Designing a minibinder against a putative MarR family regulator

The target was a putative MarR family transcriptional regulator from Mycobacteriales.

Target sequence: MSEWLDERSMQAWLAYVQMRMKVEGEIAFGLERDGLSGADYEVLASLSAQSDGSMRAKDLARAMNWHKARLSRQLARMDKRGLLTRAQAPDDARGIVVTLSTRGRSTLDGAAPKHAALIRRIFAEQLTEPEAAALISLSAKVIAAVDNEHQID

Starting binder sequence: MKTLREILSEIVEELREAAEEIRRSDSSEVAKQVIRILDDQRRQLERALARQDEEELRSKFGDPSDVSDYFDYVFQQVYMYRQLRASQ

Modelled complex:
């Protein structure tokens, strides 16, 4: 017997994959009008969620599930555009603290309402109550399974 | 070293070729789903290549070294589909 997914499971998996890619693509398309990539927005939103607008680069990479080198290059591009600043951490000579700039805050504030409206239209309004409940339950189970597979060395 | 545009253009052709191969040989619902993923990604990439300069493309896809991670996931779906068909 095959050790791969059966056909029904493959159909469900592909539905999830395509939905995720379509939504991410539509979000990225909408953000173009604000001069932001999806990656730009995710960084800015993560920083904005912090009370002081600052995160350690390592924590930001973990939150985004990115390799540190990729995040470093992204931050350099955003710093050059004035959307954030980078500074040495006060308690770690090799650590980097990333801080949302005034321009980054302003750009995010201009984009965020349109971003939220898009998510409402293409995702939230498409769900029935039972579908939303099922998605929440399913997501929790899968996330727990993923967490169980990981050990940090 | 290939430029970001060169890499993305090659991926456009890979996506097109994979979708055409599957379309010729399989009309199942799973095949249709894989084709939709490939075609959707190809169309998005074609749009970006036609409308965006190098800096905009880097903002969306990262540096040339980052692009493979972005599209490896797409081509994993083709690989999984082919394994399913080989087992049947």
């Amino acid at each position: 017997m095959s050790e791969w997914l059966d056909e029904r499971s493959m159909q469900a998996w592909l539905a999830y994959v395509q939905m995720r890619m379509k939504v991410e693509g539509e979000i990225a398309f909408g953000l173009e009008r604000d001069g932001l990539s999806g990656a730009d927005y995710e960084v800015l939103a993560s920083l904005s969620a912090q009370s002081d607008g600052s995160m350690r680069a390592k924590d930001l990479a973990r939150a985004m599930n990115w390799h540190k080198a990729r995040l470093s290059r992204q931050l350099a591009r955003m710093d050059k555009r004035g959307l954030l600043t980078r500074a040495q951490a006060p308690d770690d000579a090799r650590g980097i603290v990333v801080t949302l700039s005034t321009r980054g805050r302003s750009t995010l504030d201009g984009a965020a309402p349109k971003h939220a409206a898009l998510i409402r239209r293409i995702f939230a309004e498409q769900l029935t109550e039972p579908e939303a409940a099922a998605l929440i339950s399913l997501s929790a189970k899968v996330i727990a399974a993923v967490d169980n597979e990981h050990q940090i060395d | 070293m290939k430029t970001l545009r060169e890499i993305l253009s090659e991926i456009v052709e890979e996506l097109r070729e994979a979708a055409e191969e599957i379309r010729r040989s399989d009309s199942s619902e799973v095949a249709k789903q894989v084709i939709r993923i490939l075609d959707d990604q190809r169309r998005q990439l074609e749009r970006a290549l036609a409308r965006q300069d190098e800096e905009e493309l880097r903002s969306k896809f990262g540096d040339p070294s980052d692009v493979s991670d972005y599209f490896d996931y797409v081509f994993q779906q083709v690989y999984m589909y082919r394994q399913l068909r080989a087992s049947q």

All structures and binding outcomes described here came from computational prediction, and none was measured.

1. The first design made p.Gln33Leu and p.Ile37Phe in binder helix 2. Gln33 had hydrogen-bonded to the backbone of target Gln11, and Ile37 had rested against target Leu14, Val17 and Gln18. The modelled interaction got much weaker, so the start remained the running best. Phe37 reached target Met21, but binder positions 33, 34 and 37 all lost target Leu14. Disturbing this hydrophobic patch probably contributed, though neither substitution was tested alone.

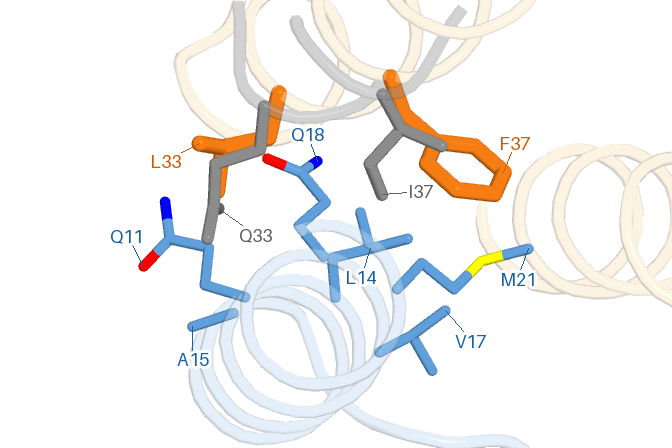
Substitutions p.Gln33Leu and p.Ile37Phe near target Gln11, Leu14 and Gln18, with old side chains gray, new ones orange and target residues blue. Only one of the repeated predictions is pictured each time, with dashes for its possible hydrogen bonds; only those that persist from model to model count as bonds in the text.

2. Helix 3 received p.Arg58Thr and p.Ser59Asn. Arg58 had grazed target Arg77, while Ser59 had hydrogen-bonded to target Ser37 and Asp40. The pair was predicted to improve binding and was carried forward. Asn59 kept the backbone hydrogen bond to Ser37 and met target Arg81. That contact may have helped, as may removing a positive charge near Arg77.

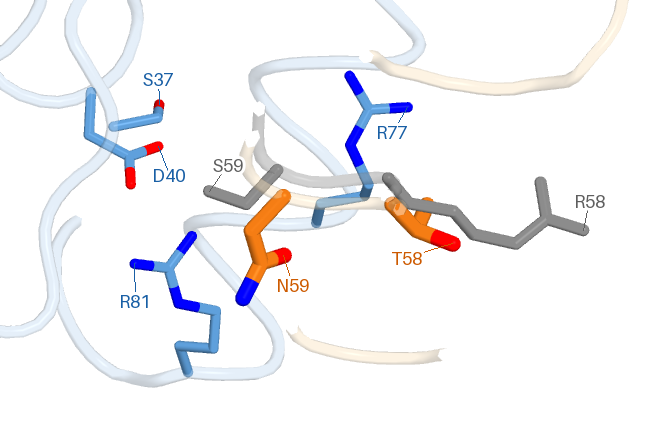
Substitutions p.Arg58Thr and p.Ser59Asn with target Ser37, Asp40, Arg77 and Arg81.

3. Next came p.Val30Pro and p.Asp40Phe in helix 2. Val30 had touched target Glu7 and Gln11; binder Asp40 had hydrogen-bonded to target Gln18 and formed a salt bridge with target Lys22. This design came out behind in the prediction and was dropped. Pro30 kept the same neighbors, while Phe40 traded the polar bonds for packing against target Met21 and Lys22. Proline, lacking a backbone amide hydrogen, may have unsettled the helix.

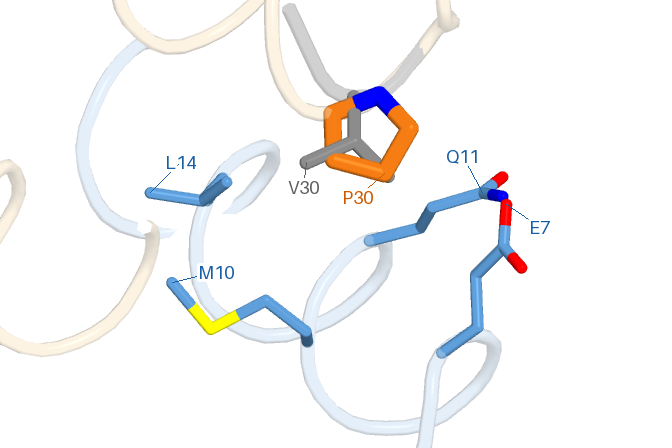
Substitution p.Val30Pro with target Glu7, Met10 and Gln11.

4. This design combined p.Glu29Gln, p.Val34Leu, p.Asp66Glu and p.Met80Arg. The first three positions had contacted target Gln11, Leu14 and Arg73, respectively, and Met80, in helix 4, had lain against target Met10 and Trp13. The set was computed to be unfavorable and was discarded. Arg80 left both partners for target Trp4, and Leu34 only brushed Leu14. A charged side chain plausibly suited this nonpolar surface poorly.

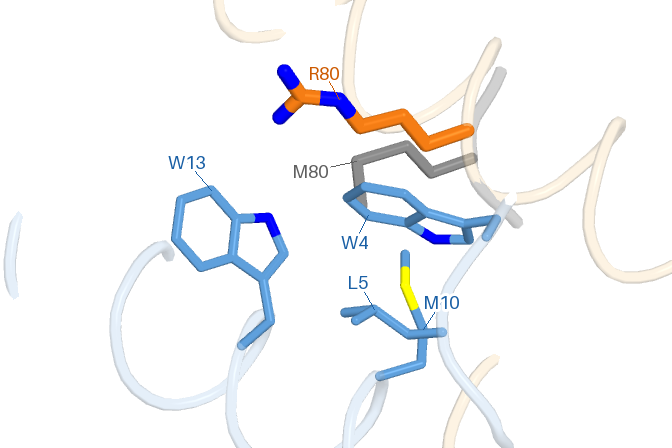
Substitution p.Met80Arg with target Trp4, Met10 and Trp13.

5. Substitutions p.Gly62Asp and p.Met80Asp changed a loop glycine that had skimmed target Arg77 and the methionine beside target Met10 and Trp13. They were predicted to impair binding and were not kept. Asp62 gained a salt bridge to Arg77, but Asp80 lost Trp13, and binder Asn59 lost its bond to target Ser37. The cost of placing a carboxylate among hydrophobic residues may have outweighed the new bridge.

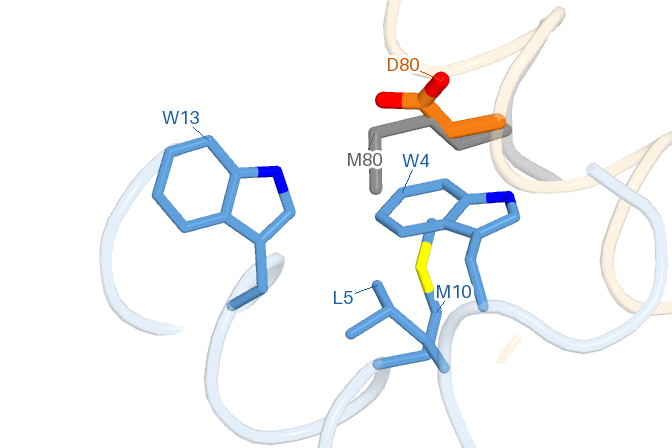
Substitution p.Met80Asp with target Trp4, Met10 and Trp13.

6. Helix 2 and the following loop took p.Asp40Glu, p.Gln44Glu, p.Arg47Ala and p.Gln52Leu. On the target, the old residues had respectively engaged Gln18 and Lys22, grazed Met21 and Gly25, leaned on Phe29, and brushed Glu32. The prediction put this design far behind the running best. The binder shifted, Glu40 kept only the Gln18 bond, and the other three positions had no stable contact. This end of the helix had probably lost its support.

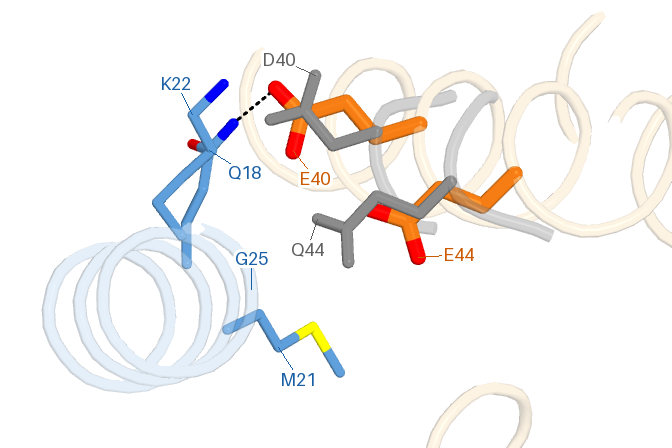
Substitutions p.Asp40Glu and p.Gln44Glu with target Gln18, Met21, Lys22 and Gly25.

7. The next set was p.Gln33Trp, p.Gln41Ile, p.Gln77Leu and p.Met80Leu. Binder Gln33 and Gln77 had hydrogen-bonded to target Gln11 and Trp13, respectively; Gln41 had touched target Met21, and Met80 target Met10 and Trp13. The combination was predicted to be severely damaging and was abandoned. All the new side chains found hydrophobic partners, but both hydrogen bonds vanished. Extra nonpolar surface apparently could not replace well-placed polar groups.

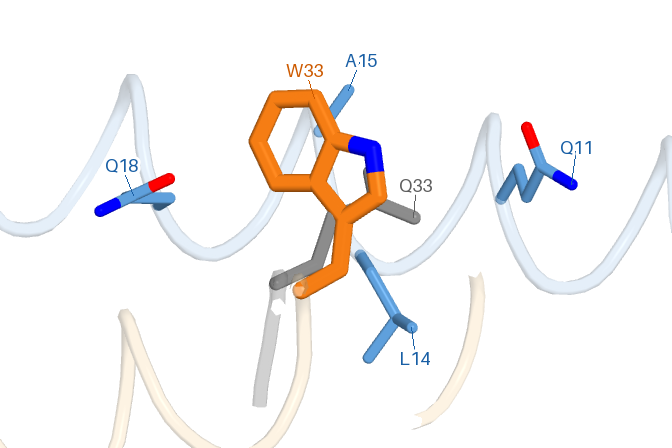
Substitution p.Gln33Trp with target Gln11, Leu14, Ala15 and Gln18.

8. Here p.Glu29Arg, p.Asp72Ser and p.Met80Leu accompanied the reversion p.Asn59Ser. Glu29 had touched target Gln11, Asn59 target Ser37 and Arg81, and Met80 target Met10 and Trp13; Asp72 had no lasting partner. The modelled interaction got weaker, leaving the running best unchanged. Ser59 bonded to Ser37 but missed Arg81, and Leu80 met target Trp4 and Met10. Losing Arg81 was one possible cause among several.

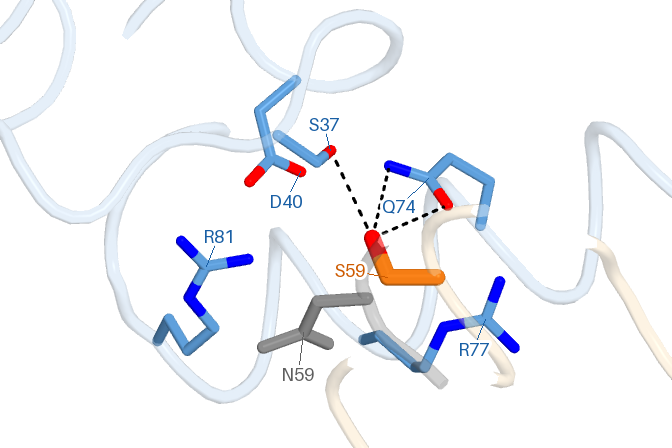
Substitution p.Asn59Ser with target Ser37 and Arg81.

9. Helix 4 received p.Asp69Glu and p.Leu84Trp. Asp69 had lacked a consistent partner, while Leu84 had sat against target Glu7 and Met10. Predicted to be advantageous, this design became the running best. Trp84 retained both contacts and hydrogen-bonded to the backbone of target Leu5, while Glu69 just reached target His67 and Arg70. An indole can both pack and donate a hydrogen bond, a plausible benefit, although its effect was not isolated.

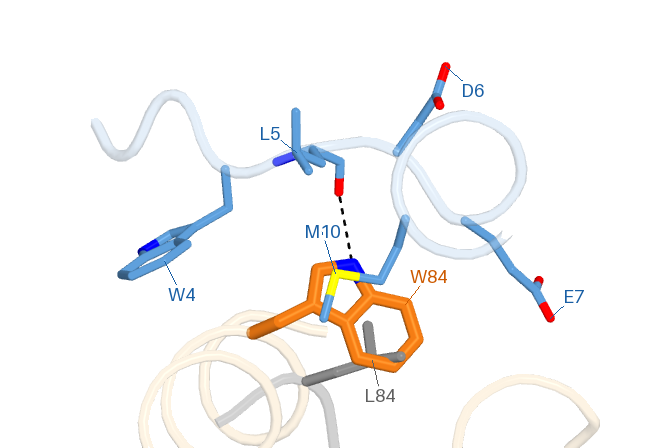
Substitution p.Leu84Trp with target Trp4, Leu5, Glu7 and Met10.

10. This design brought together p.Arg36Asp, p.Gln52Leu, p.Tyr73Asp and p.Met80Leu. On the target, the old residues had respectively grazed Gln18, hydrogen-bonded to Glu32, touched Val17, and covered Met10 and Trp13. It came out ahead in the prediction, and all four substitutions were kept. Asp73 formed a salt bridge with target Arg20 and touched target Met21, while Leu80 spanned target Trp4, Met10 and Trp13. Charge pairing and broader packing may together have outweighed the lost Glu32 bond.

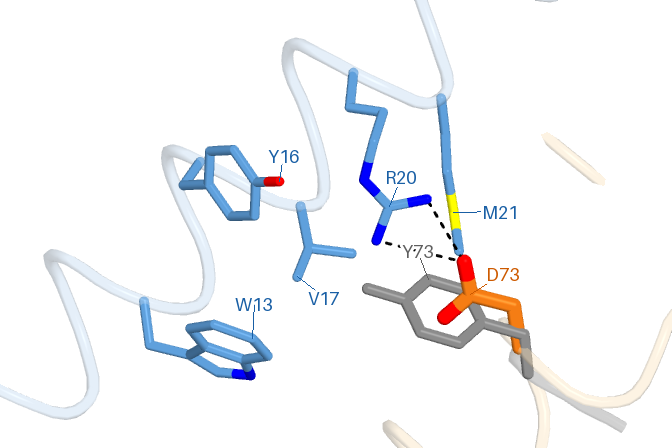
Substitution p.Tyr73Asp with target Val17, Arg20 and Met21.

11. Substitutions p.Glu29Gln, p.Val34Ile, p.Arg47Tyr and p.Leu80Tyr altered residues that had faced target Gln11, Leu14, Phe29 and the Trp4, Met10 and Trp13 cluster, respectively. They were predicted to be tolerated, without gain, and were not adopted. Ile34 and Tyr47 kept their partners, while Tyr80 gave up Met10 and gained a backbone hydrogen bond with Trp4. Largely preserved packing probably explained the tie.

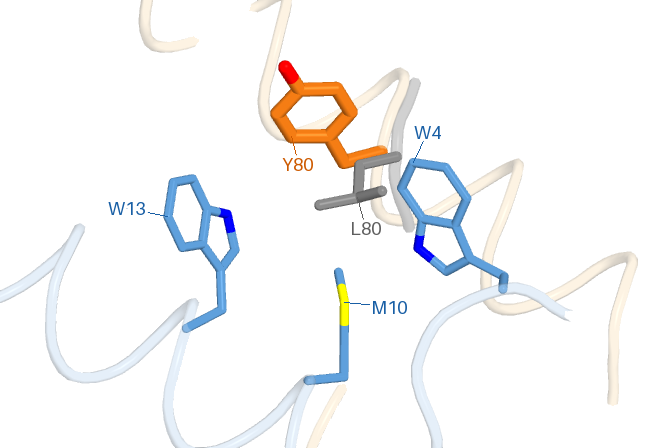
Substitution p.Leu80Tyr with target Trp4, Met10 and Trp13.

12. Next were p.Asp36Asn, p.Glu69Leu, p.Val74Tyr and p.Gln83Arg. Asp36 and Val74 had lightly touched target Gln18 and Met21, while Glu69 and Gln83 had contacted target Arg70 and Trp4. The design was computed to be unfavorable and was set aside. Each position kept its partner, but binder Gln41 lost Met21. The bulky Tyr74 may have displaced it, and Leu69 offered Arg70 no opposite charge.

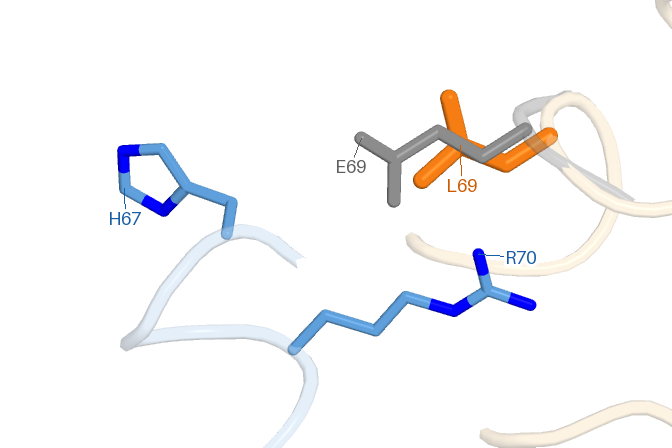
Substitution p.Glu69Leu with target His67 and Arg70.

13. The pair p.Asp40Asn and p.Gln77Arg replaced the binder's salt-bridge partner for target Lys22 and its hydrogen-bond partner for target Trp13. The modelled interaction weakened sharply, and neither was retained. Both bonds disappeared, and Arg77 of the binder lay close to target Arg20. Repulsion between these positive charges likely contributed.

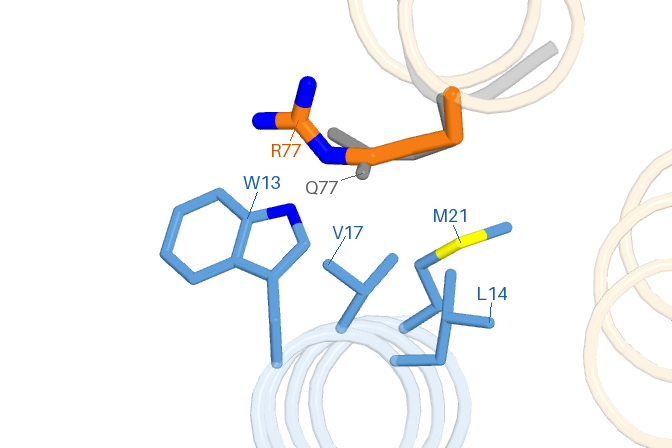
Substitution p.Gln77Arg with target Trp13 and Val17.

14. In this design, p.Arg51Leu joined p.Glu69Asp. Arg51 had touched target Phe29 and paired with target Glu32, and Glu69 had rested against target Arg70. Predicted binding was about the same, so the running best stood. Leu51 made no persistent contact, whereas Asp69 still reached Arg70. The Glu32 salt bridge therefore seemed dispensable.

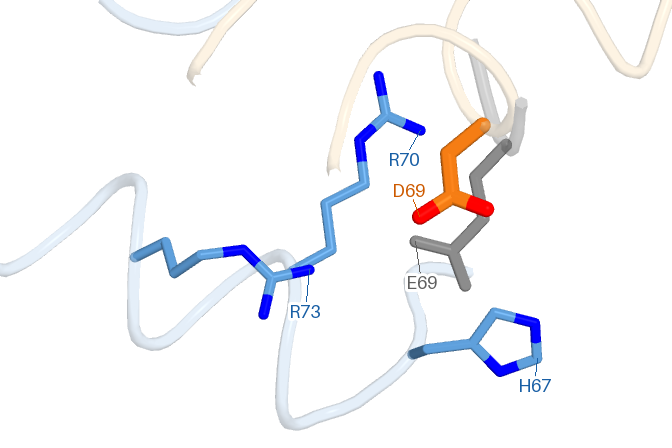
Substitution p.Glu69Asp with target His67, Arg70 and Arg73.

15. Substitutions p.Asp40Tyr and p.Ser65Gln changed the aspartate paired with target Lys22 and a serine that had skimmed target Arg73. The design came out level in the prediction and was not carried forward. Tyr40 lay against target Met21 and Lys22, Gln65 hydrogen-bonded to Arg73, and binder Gln33 and Asp36 bonded to target Gln18. These gains may have offset lost salt bridges to target Lys22 and Arg77.

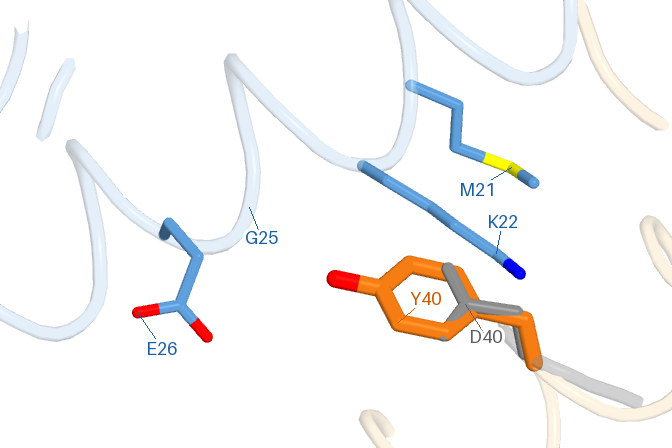
Substitution p.Asp40Tyr with target Met21 and Lys22.

The overall best was design 10, which came out far ahead of the start in the prediction and had a confidently modelled interface. It carried p.Arg36Asp, p.Gln52Leu, p.Arg58Thr, p.Ser59Asn, p.Asp69Glu, p.Tyr73Asp, p.Met80Leu and p.Leu84Trp.

Final binder sequence: MKTLREILSEIVEELREAAEEIRRSDSSEVAKQVIDILDDQRRQLERALARLDEEELTNKFGDPSDVSEYFDDVFQQVYLYRQWRASQ

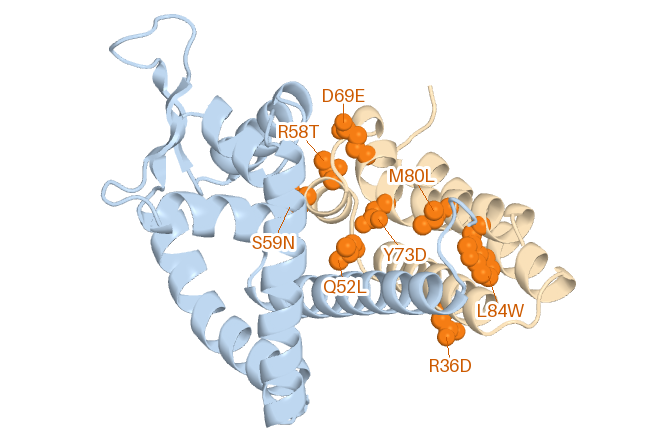
The whole final complex, with the target pale blue, the binder pale orange and side chains that differ from the start as orange spheres.

The predictions favored a binder that covered the target's hydrophobic patches and matched the polar groups around them, although every lesson came from combined substitutions. In binder helix 2, that meant valine or isoleucine at 34 and isoleucine at 37 against target Leu14, with Gln33 bonded to the backbone of target Gln11. In helix 4, it meant Gln77 bonded to target Trp13, and a large uncharged residue at 80 plus tryptophan at 84 around target Trp4 and Met10. Acidic residues at binder positions 63, 66, 69 and 73 complemented target Arg77, Arg73, Arg70 and Arg20, while binder Asn59 linked target Ser37 and Arg81. The predictions disfavored designs with a charge at binder position 80, arginine at 77, proline at 30, hydrophobic replacements for Gln33 or Gln77, or several contacts removed at once from the far end of helix 2.